The target is a BFN domain-containing protein from Chloroflexota, and the binder is a small designed protein of three helices.

Target sequence: MDEMIIDSLKINTMGQRVLILKQKKGSLFLAIWIAAAEADAIAIRMQKVEIPRPLTHDLLCNAIEKSGGKIKSVQIEKVQNGTFYGSISIIQQNSQNNELILDSRPSDAMVIALKLNIPILCEKSVLEKAGFKKSKLDIDNPIESDASSEDNVEKDNYSPLGEKERKSLSVFESFIDTLDIDE
Starting binder sequence: GPEEERIIEKGLMAATILFMADVDPEGDSEEEIERKLAHYQRLFILFTQSKGVSVKRAKEVLEENKELFKIVQ

Modelled complex:
Amino acid sequence: MDEMIIDSLKINTMGQRVLILKQKKGSLFLAIWIAAAEADAIAIRMQKVEIPRPLTHDLLCNAIEKSGGKIKSVQIEKVQNGTFYGSISIIQQNSQNNELILDSRPSDAMVIALKLNIPILCEKSVLEKAGFKKSKLDIDNPIESDASSEDNVEKDNYSPLGEKERKSLSVFESFIDTLDIDE
Amino acid sequence: GPEEERIIEKGLMAATILFMADVDPEGDSEEEIERKLAHYQRLFILFTQSKGVSVKRAKEVLEENKELFKIVQ
């Protein structure tokens, strides 16, 4: 599993909300579609808003701890038919130290990770299916580009689809395969 | 038909999500944001074209849905 951090929470003018996770040691990102209430719960923790009474996630954490569990980490375990599946790892604090895995929406897992400052982990298979790199303009390497390389980013005068464009399209297509399809 | 609309919907969803993920509203210049927008819109056109959607139709879809590419936060 790779460790992830919450990079950002994005909202467009149509009210669509996307949670962006980034590899802590790497360049891959995940984009997870979430509902408005889920985004609000995450935003409260990101902005460190103080609430005098326990919120639902506070109550959940308290119930686990009062029952003798310790929350160790949260995970993004798989993506299937456009749905990301999360989990919460709990260590039973007894002589056997048994591990329990609680199924969770990614959004709820993220709230718990922010609240408890615990690792967010991601299965490599999830990053392989749905991971992407942000686009970048290689402005600082105009001289380093070799003459045989297809690094013409403005207009491809001798190739209609350069290697960078093919890779970007491949990533785009792989991302589409993670979206919900009823076929 | 129904298959074409599904291809368009998936492509549009992917383009908007990946664009939203890539843009840094505080760090990116307007020029960089425009370049990123053009990049994902081009990927949408290429994807839909590879699935039999005309470039004209793909451009109409992008114009009809330009609000999806405007980030509030």
């Amino acid at each position: 599993m790779d460790e992830m951090i919450i990079d950002s929470l994005k909202i467009n003018t149509m009210g669509q909300r996307v949670l962006i996770l980034k590899q802590k040691k790497g360049s891959l990102f995940l984009a997870i579609w979430i509902a408005a209430a889920e985004a609000d719960a995450i935003a409260i923790r990101m902005q460190k808003v103080e609430i005098p009474r326990p919120l639902t996630h506070d109550l959940l954490c308290n119930a686990i701890e009062k029952s003798g569990g310790k929350i160790k980490s949260v995970q993004i375990e798989k993506v299937q038919n456009g749905t990301f599946y999360g989990s919460i790892s709990i260590i039973q604090q007894n002589s056997q130290n048994n591990e329990l895995i609680l199924d969770s929406r990614p959004s709820d897992a993220m709230v718990i990770a922010l609240k408890l400052n615990i690792p967010i982990l991601c299965e490599k298979s999830v990053l392989e299916k749905a991971g992407f790199k942000k686009s970048k303009l290689d402005i600082d390497n105009p001289i380093e580009s070799d003459a045989s390389s297809e690094d013409n980013v403005e207009k491809d005068n001798y190739s209609p689809l350069g290697e960078k464009e093919r890779k970007s399209l491949s990533v785009f297509e792989s991302f589409i395969d993670t979206l919900d399809i009823d076929e | 038909g129904p298959e074409e609309e599904r291809i368009i919907e998936k492509g549009l969803m992917a383009a908007t999500i990946l664009f939203m993920a890539d843009v840094d509203p505080e760090g990116d210049s307007e020029e960089e944001i425009e370049r990123k927008l053009a990049h994902y819109q081009r990927l949408f056109i290429l994807f839909t074209q590879s699935k039999g959607v005309s470039v004209k139709r793909a451009k109409e879809v992008l114009e009809e849905n330009k609000e999806l590419f405007k980030i509030v936060q």

Every structure and every outcome described here was computed, and none has been tested in the laboratory.

### Round 1: A14F and R42K

A14F and R42K were made together in the binder, and the predicted verdict was binding far worse than in the parent, here the starting design. A14, on helix 1, sat against the target's F172, F175 and I176. F14 kept those contacts and added L179. On helix 2, K42 kept R42's salt bridge with the target's E165. A likely reason is size: phenylalanine is much bulkier than alanine, and this spot is already crowded with large target side chains. The parent was unchanged.

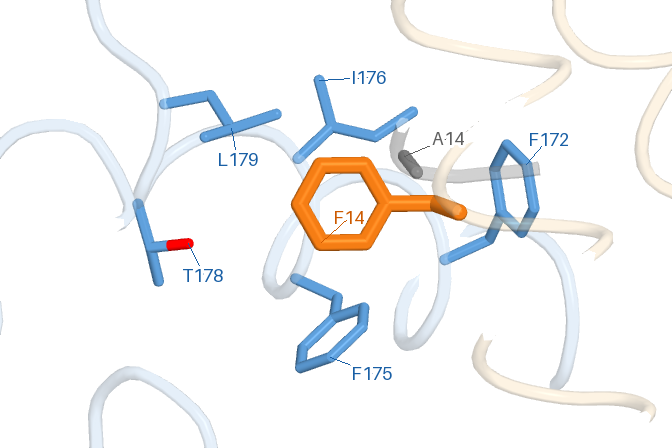
Close-up of A14F, with the old side chain in gray, the new one in orange and the target's F172, F175, I176, T178 and L179 in blue. The close-ups each come from a single predicted structure, whose polar contacts are dashed; the description keeps to bonds found in a majority of the models.

### Round 2: K10R and F47Y

With K10R and F47Y in place, predicted binding was about the same as the parent's. Binder K10, on helix 1, lay against the target's I176 and I181; R10 kept both and added a hydrogen bond to the backbone of I176. On helix 2, F47 and Y47 met the same three target residues, F172, E173 and I176. Both changes were conservative, one keeping a positive charge and the other an aromatic ring, which probably explains the small effect. Neither was carried forward.

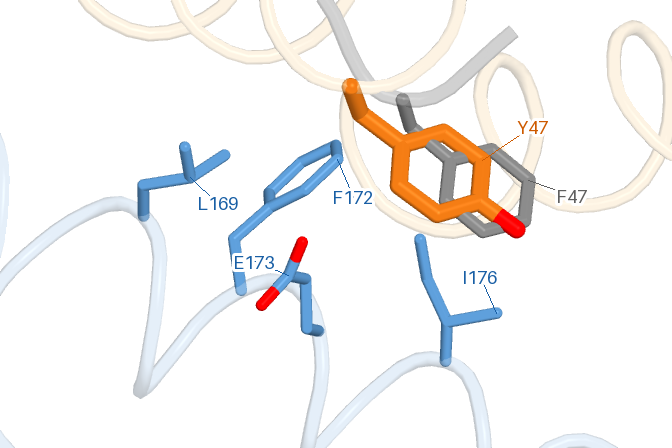
Close-up of F47Y, with the target's L169, F172, E173 and I176.

### Round 3: M13F and L18V

The double mutant M13F, L18V was expected to come out far behind the parent. Both residues are on helix 1. F13 still touched the target's W33 and L179, as M13 had. V18 kept F132 and F175 but lost F172, and the neighboring I17 lost W33. Valine is smaller than leucine, so it may have filled the space beside F172 less well, though the pair cannot be separated. The parent stood.

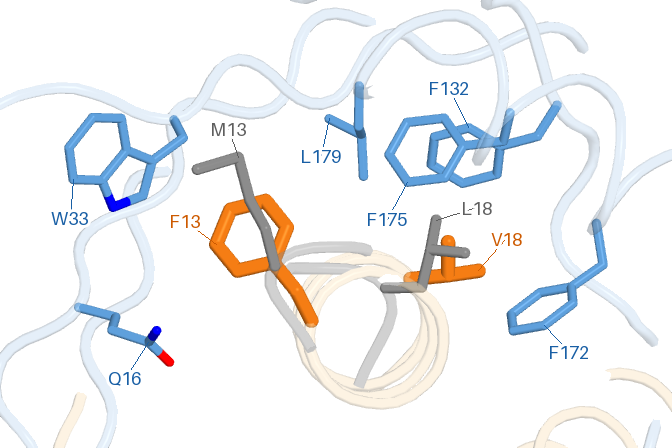
Close-up of M13F and L18V, with the target's Q16, W33, F132, F172, F175 and L179.

### Round 4: K36S and L68A

K36S and L68A against the parent: predicted to be the stronger binder. Residue 36, on helix 2, had only a slight contact with the target's S135 before and after. On helix 3, A68 gave up L68's contact with the target's M14 but kept its backbone hydrogen bond to N12. Elsewhere, binder D28 formed a salt bridge with the target's K136, a natural match of opposite charges that may have helped, while A21 lost its backbone hydrogen bond to K134. The contacts do not show which mutation mattered. Both entered the parent.

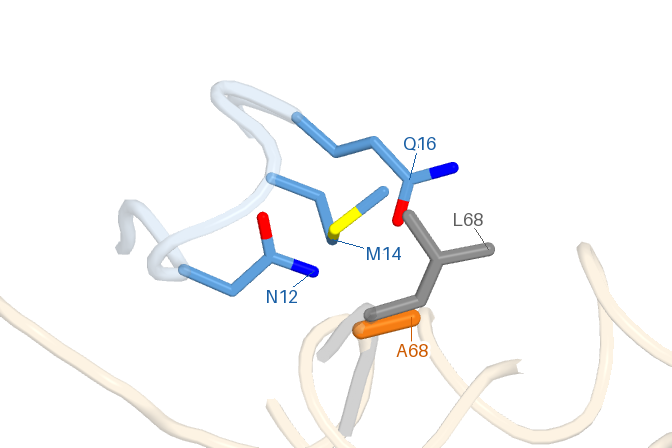
Close-up of L68A, with the target's N12, M14 and Q16.

### Round 5: K10I and I17H

The predicted verdict on K10I with I17H was binding far worse than the parent's. I10 kept its contact with the target's I176 but lost I181. H17, on the same helix, kept V18 and F175 and exchanged L179 for W33. Histidine is more polar than isoleucine, so it probably suits this greasy patch less well, but K10I may have contributed too. The parent was kept.

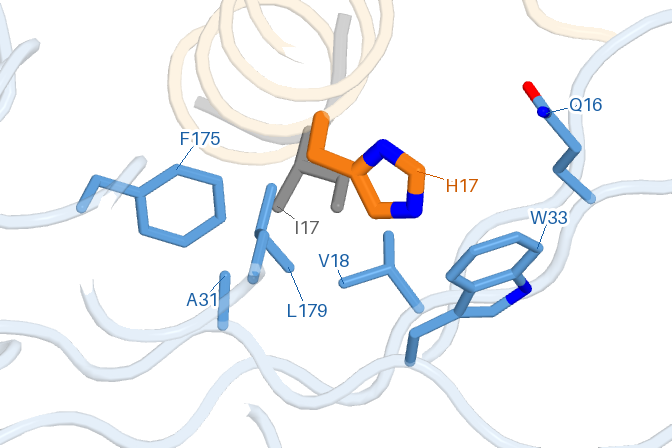
Close-up of I17H, with the target's Q16, V18, A31, W33, F175 and L179.

### Round 6: D24G and Y40G

With D24G and Y40G together, predicted binding was greatly diminished. D24, in the loop after helix 1, lay near the target's K10; G24 came only slightly near K10, K134 and K136. On helix 2, Y40 had rested against the target's S135, and G40 kept no lasting contact. Several helix 2 contacts with Y158 and L169 also went. Glycine offers neither the negative charge of D24 nor the bulk of Y40, and either loss could have mattered. Neither mutation was retained.

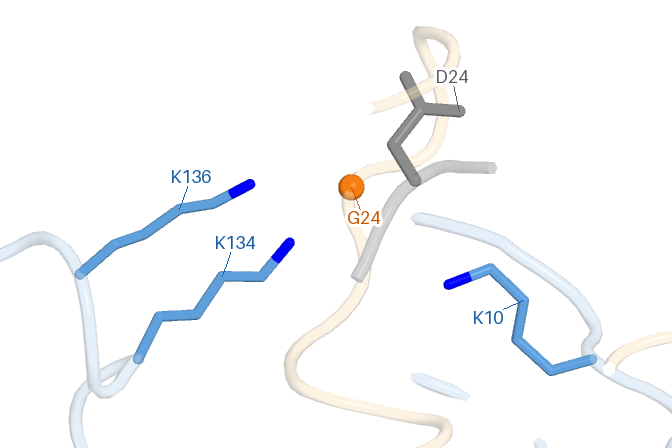
Close-up of D24G, with the target's K10, K134 and K136.

### Round 7: D24P and I71K

The combination D24P, I71K was expected to come out behind the parent. P24 had only a light contact with the target's K134, where D24 had lightly met K10. In the closing loop, I71 had touched I11 and N12 slightly, and K71 kept only I11. R42, I45 and L46 all lost contact with Y158. Replacing D24 removed a negative charge from a lysine-rich area, which may be part of the reason. The parent did not change.

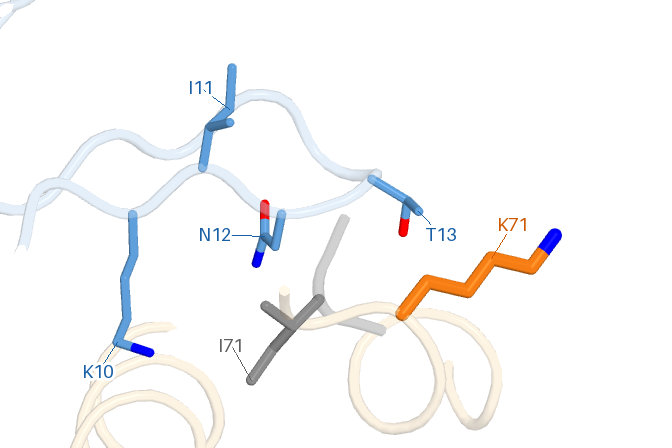
Close-up of I71K, with the target's K10, I11, N12 and T13.

### Round 8: L18F and L43P

L18F and L43P against the parent: predicted weaker. F18, on helix 1, kept the target's F132, F172 and F175 and added V171. P43, on helix 2, kept all of L43's contacts with S168, L169 and F172. Around them, A21 regained its backbone hydrogen bond to K134, while D22 moved from K134 and S135 to K136. The listed contacts do not explain the decline. The parent was retained.

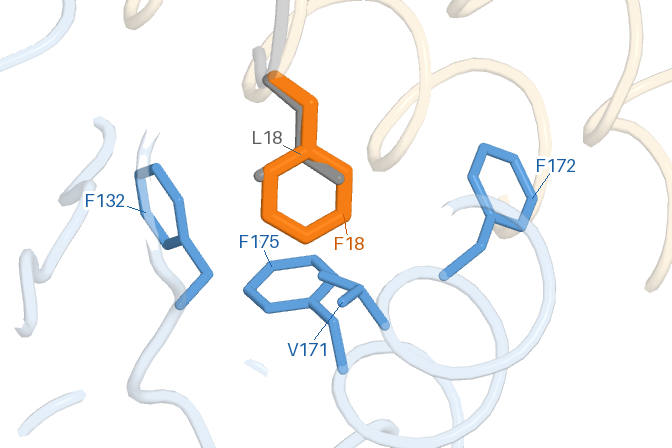
Close-up of L18F, with the target's F132, V171, F172 and F175.

### Round 9: A21L and E67A

The predicted verdict on A21L with E67A was binding far worse than the parent's. At the end of helix 1, L21 lost A21's contact with the target's I20, kept F132 and gained a backbone hydrogen bond to K134. On helix 3, E67 had made both backbone and side-chain hydrogen bonds to T13, and A67 kept only a slight contact there. The nearby backbone hydrogen bonds from V23 to K10 and from A68 to N12 also disappeared. Alanine cannot replace glutamate's polar side chain, a plausible part of the loss. Neither mutation was adopted.

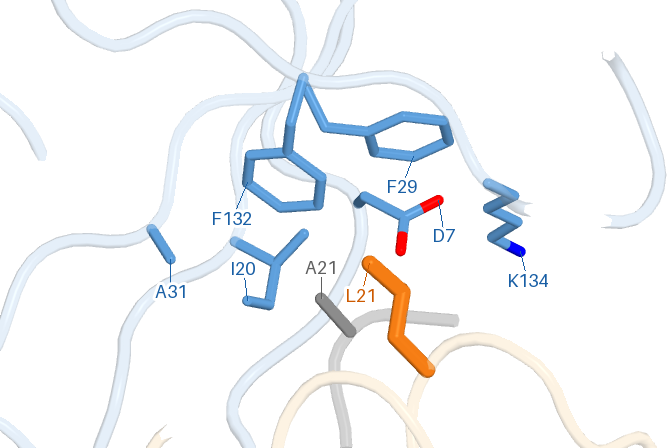
Close-up of A21L, with the target's D7, I20, F29, A31, F132 and K134.

### Round 10: G11T and F69Y

With G11T and F69Y in place, predicted binding was diminished. T11, on helix 1, turned G11's slight contacts with the target's F172 and I176 into firmer ones. Residue 69, on helix 3, had no lasting contact with the target in either form. L46 lost its contact with L169, but the gains and losses do not clearly account for the result. The parent remained.

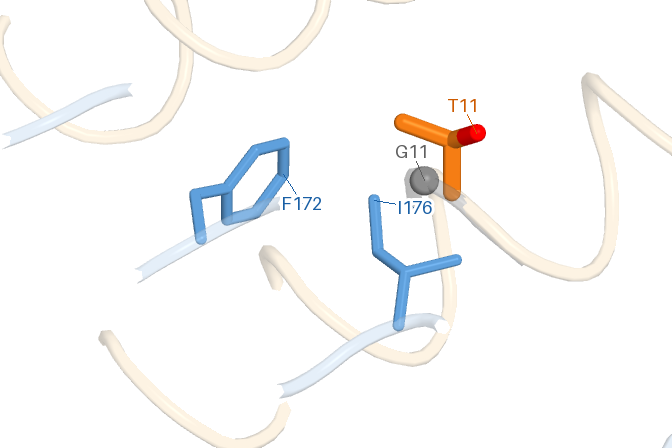
Close-up of G11T, with the target's F172 and I176.

### Round 11: H39Y and E67D

The pair H39Y, E67D was expected to come out level with the parent. On helix 2, Y39 kept H39's contact with the target's S135, added N141 and made a hydrogen bond to S168. On helix 3, D67 kept the negative charge and the backbone hydrogen bond to T13, but lost the side-chain hydrogen bond and the contact with M14. The shorter side chain of aspartate may reach less far, with the gains at residue 39 offsetting the loss. The parent stayed as it was.

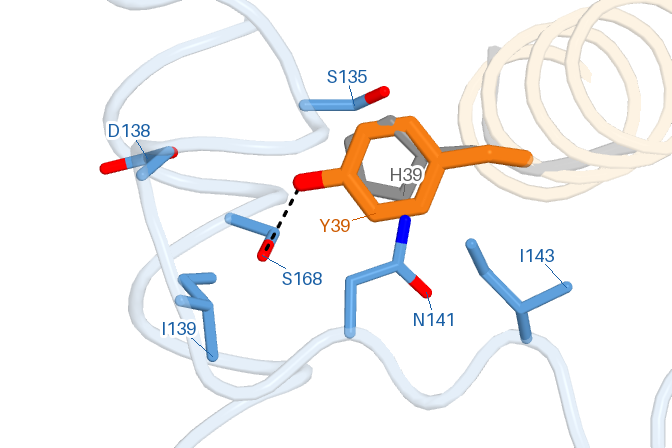
Close-up of H39Y, with the target's S135, D138, I139, N141, I143 and S168.

### Round 12: Y40L and F47Y

Y40L and F47Y against the parent: predicted stronger. L40 touched the target's S135 less than Y40 had, while Y47 again matched F47's contacts with F172, E173 and I176. At the end of helix 1, A21 and D22 gained backbone hydrogen bonds to K134 and K136. F47Y had been part of a level result in round 2, so Y40L may have contributed here, but it was never tested alone. Both mutations joined the parent.

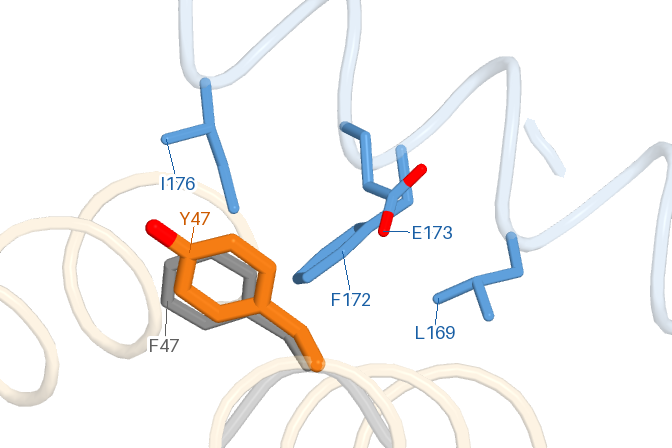
Close-up of F47Y, with the target's L169, F172, E173 and I176.

### Round 13: R6T and M13Q

The predicted verdict on R6T with M13Q was worsened binding. Residue 6, near the start of helix 1, had no lasting contact in the parent or the variant. M13 had touched the target's W33, L179 and I181; Q13 kept the first two and lost I181. Glutamine is more polar than methionine, so it was probably less at home against these hydrophobic residues. Neither mutation was carried forward.

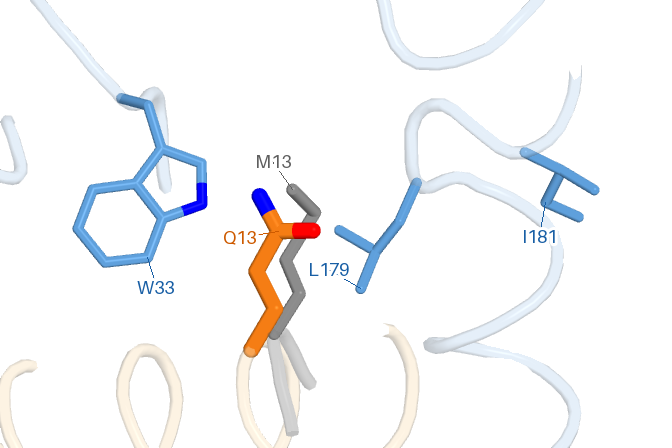
Close-up of M13Q, with the target's W33, L179 and I181.

### Round 14: I17F and Q73Y

With I17F and Q73Y together, predicted binding was greatly diminished. F17 kept the target's W33 and F175 and added Q16 and V18. At the binder's end, Q73 had shared a backbone hydrogen bond with I11, and Y73 had only slight contacts. D22 also lost its links to K136. Phenylalanine's larger size may have strained the fit at 17, but the loss at 73 is an equally reasonable suspect. The parent was kept.

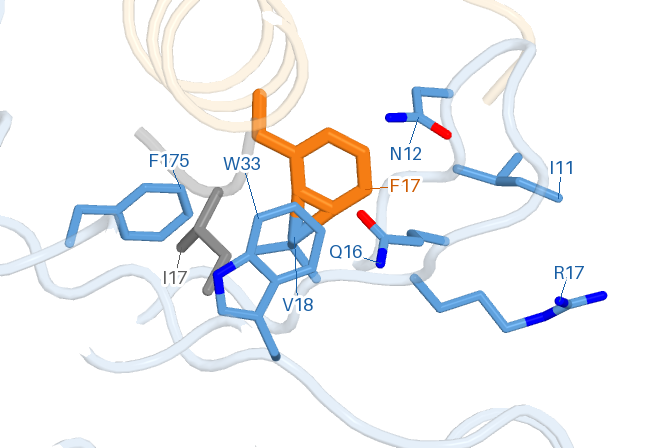
Close-up of I17F, with the target's I11, N12, Q16, R17, V18, W33 and F175.

### Round 15: L43P and S50L

The double mutant L43P, S50L was expected to fall far behind the parent. L43 had lain against the target's S168, L169 and F172, and P43 kept only F172. L50, further along helix 2, added a slight contact with L169 to the one S50 already had with E173. Proline is smaller than leucine and probably covered this patch less fully. The parent was unchanged.

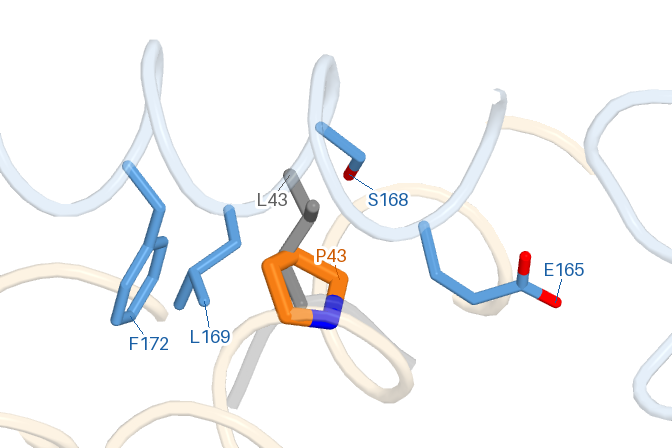
Close-up of L43P, with the target's E165, S168, L169 and F172.

### Round 16: L43Y and F44K

L43Y and F44K against the parent: predicted far weaker. In the parent, L43 met the target's S168, L169 and F172, and F44 touched F172 lightly. The model did not settle on a dependable placement for the variant, so its contacts cannot be read. The bulk of tyrosine or the charge of lysine may have been poorly suited to this hydrophobic stretch. Neither was adopted.

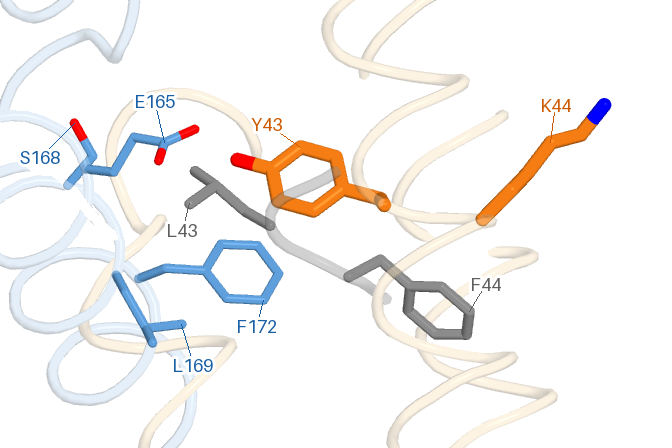
Close-up of L43Y and F44K, with the variant laid onto the earlier design's pose beside the target's E165, S168, L169 and F172.

### Round 17: K10Y and A21G

The predicted verdict on K10Y with A21G was binding far worse than the parent's. Y10 kept K10's contacts with the target's I176 and I181. G21 had only slight contacts with I20, F132 and K134, and A21's backbone hydrogen bond to K134 was gone, as were D22's links to K136. Glycine lacks alanine's small nonpolar side chain, which may explain part of the loss. The parent stood.

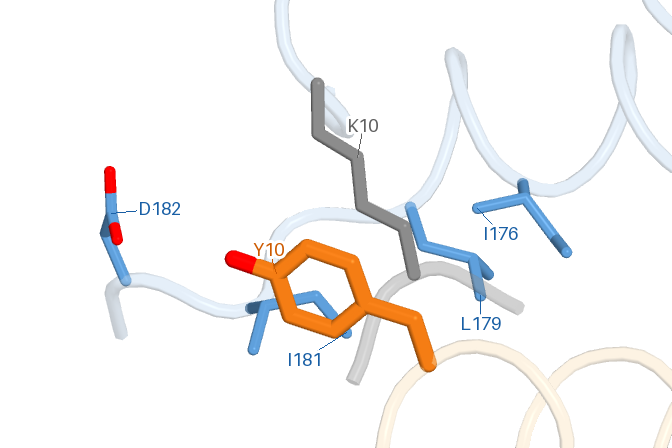
Close-up of K10Y, with the target's I176, L179, I181 and D182.

### The final design

The best design was the parent from round 12, which carries K36S, Y40L, F47Y and L68A. It was predicted to bind far better than the starting design.

Final binder sequence: GPEEERIIEKGLMAATILFMADVDPEGDSEEEIERSLAHLQRLFILYTQSKGVSVKRAKEVLEENKEAFKIVQ

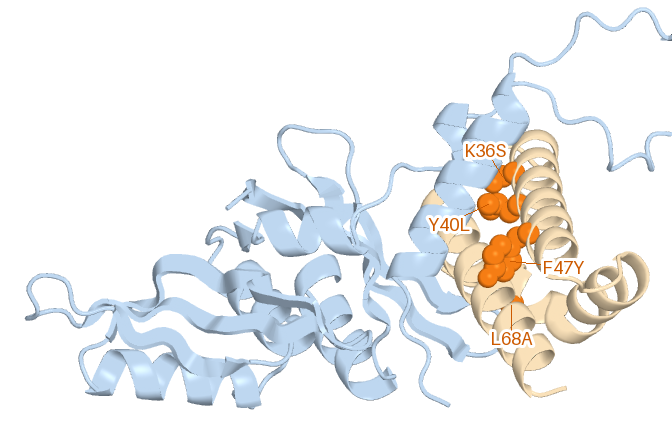
The whole final complex, with the target in pale blue, the binder in pale orange and the side chains that differ from the start as orange spheres.

### What this target asks of a binder

The predictions favor a nonpolar face on helix 1, set against the target's W33, F132, F172, F175, I176 and L179. M13, I17 and L18 carry much of it, and every set of changes that included one of them lost ground. Small alanines belong at 14 and 21: A14F, A21L and A21G all appeared in far weaker pairs. Position 10 seems to suit a long, positively charged side chain, since K10R held level while K10I and K10Y were in pairs that fell far behind.

On helix 2, L43 should probably stay leucine, as proline and tyrosine both came with losses. Position 47 accepts either phenylalanine or tyrosine, and leucine at 40 was part of a gain where glycine was part of a large loss.

In the loop after helix 1, D24 is best kept near the target's lysines, and D28 can pair with K136. Toward the binder's end, an acidic residue at 67 and the backbone hydrogen bonds to I11, N12 and T13 look worth preserving, while alanine at 68 is well accepted.

What to avoid is extra bulk at the small positions, polar groups in the greasy patch and changes that disturb the closing loop. Because mutations were always made in pairs, each of these lessons is a lean rather than a proof.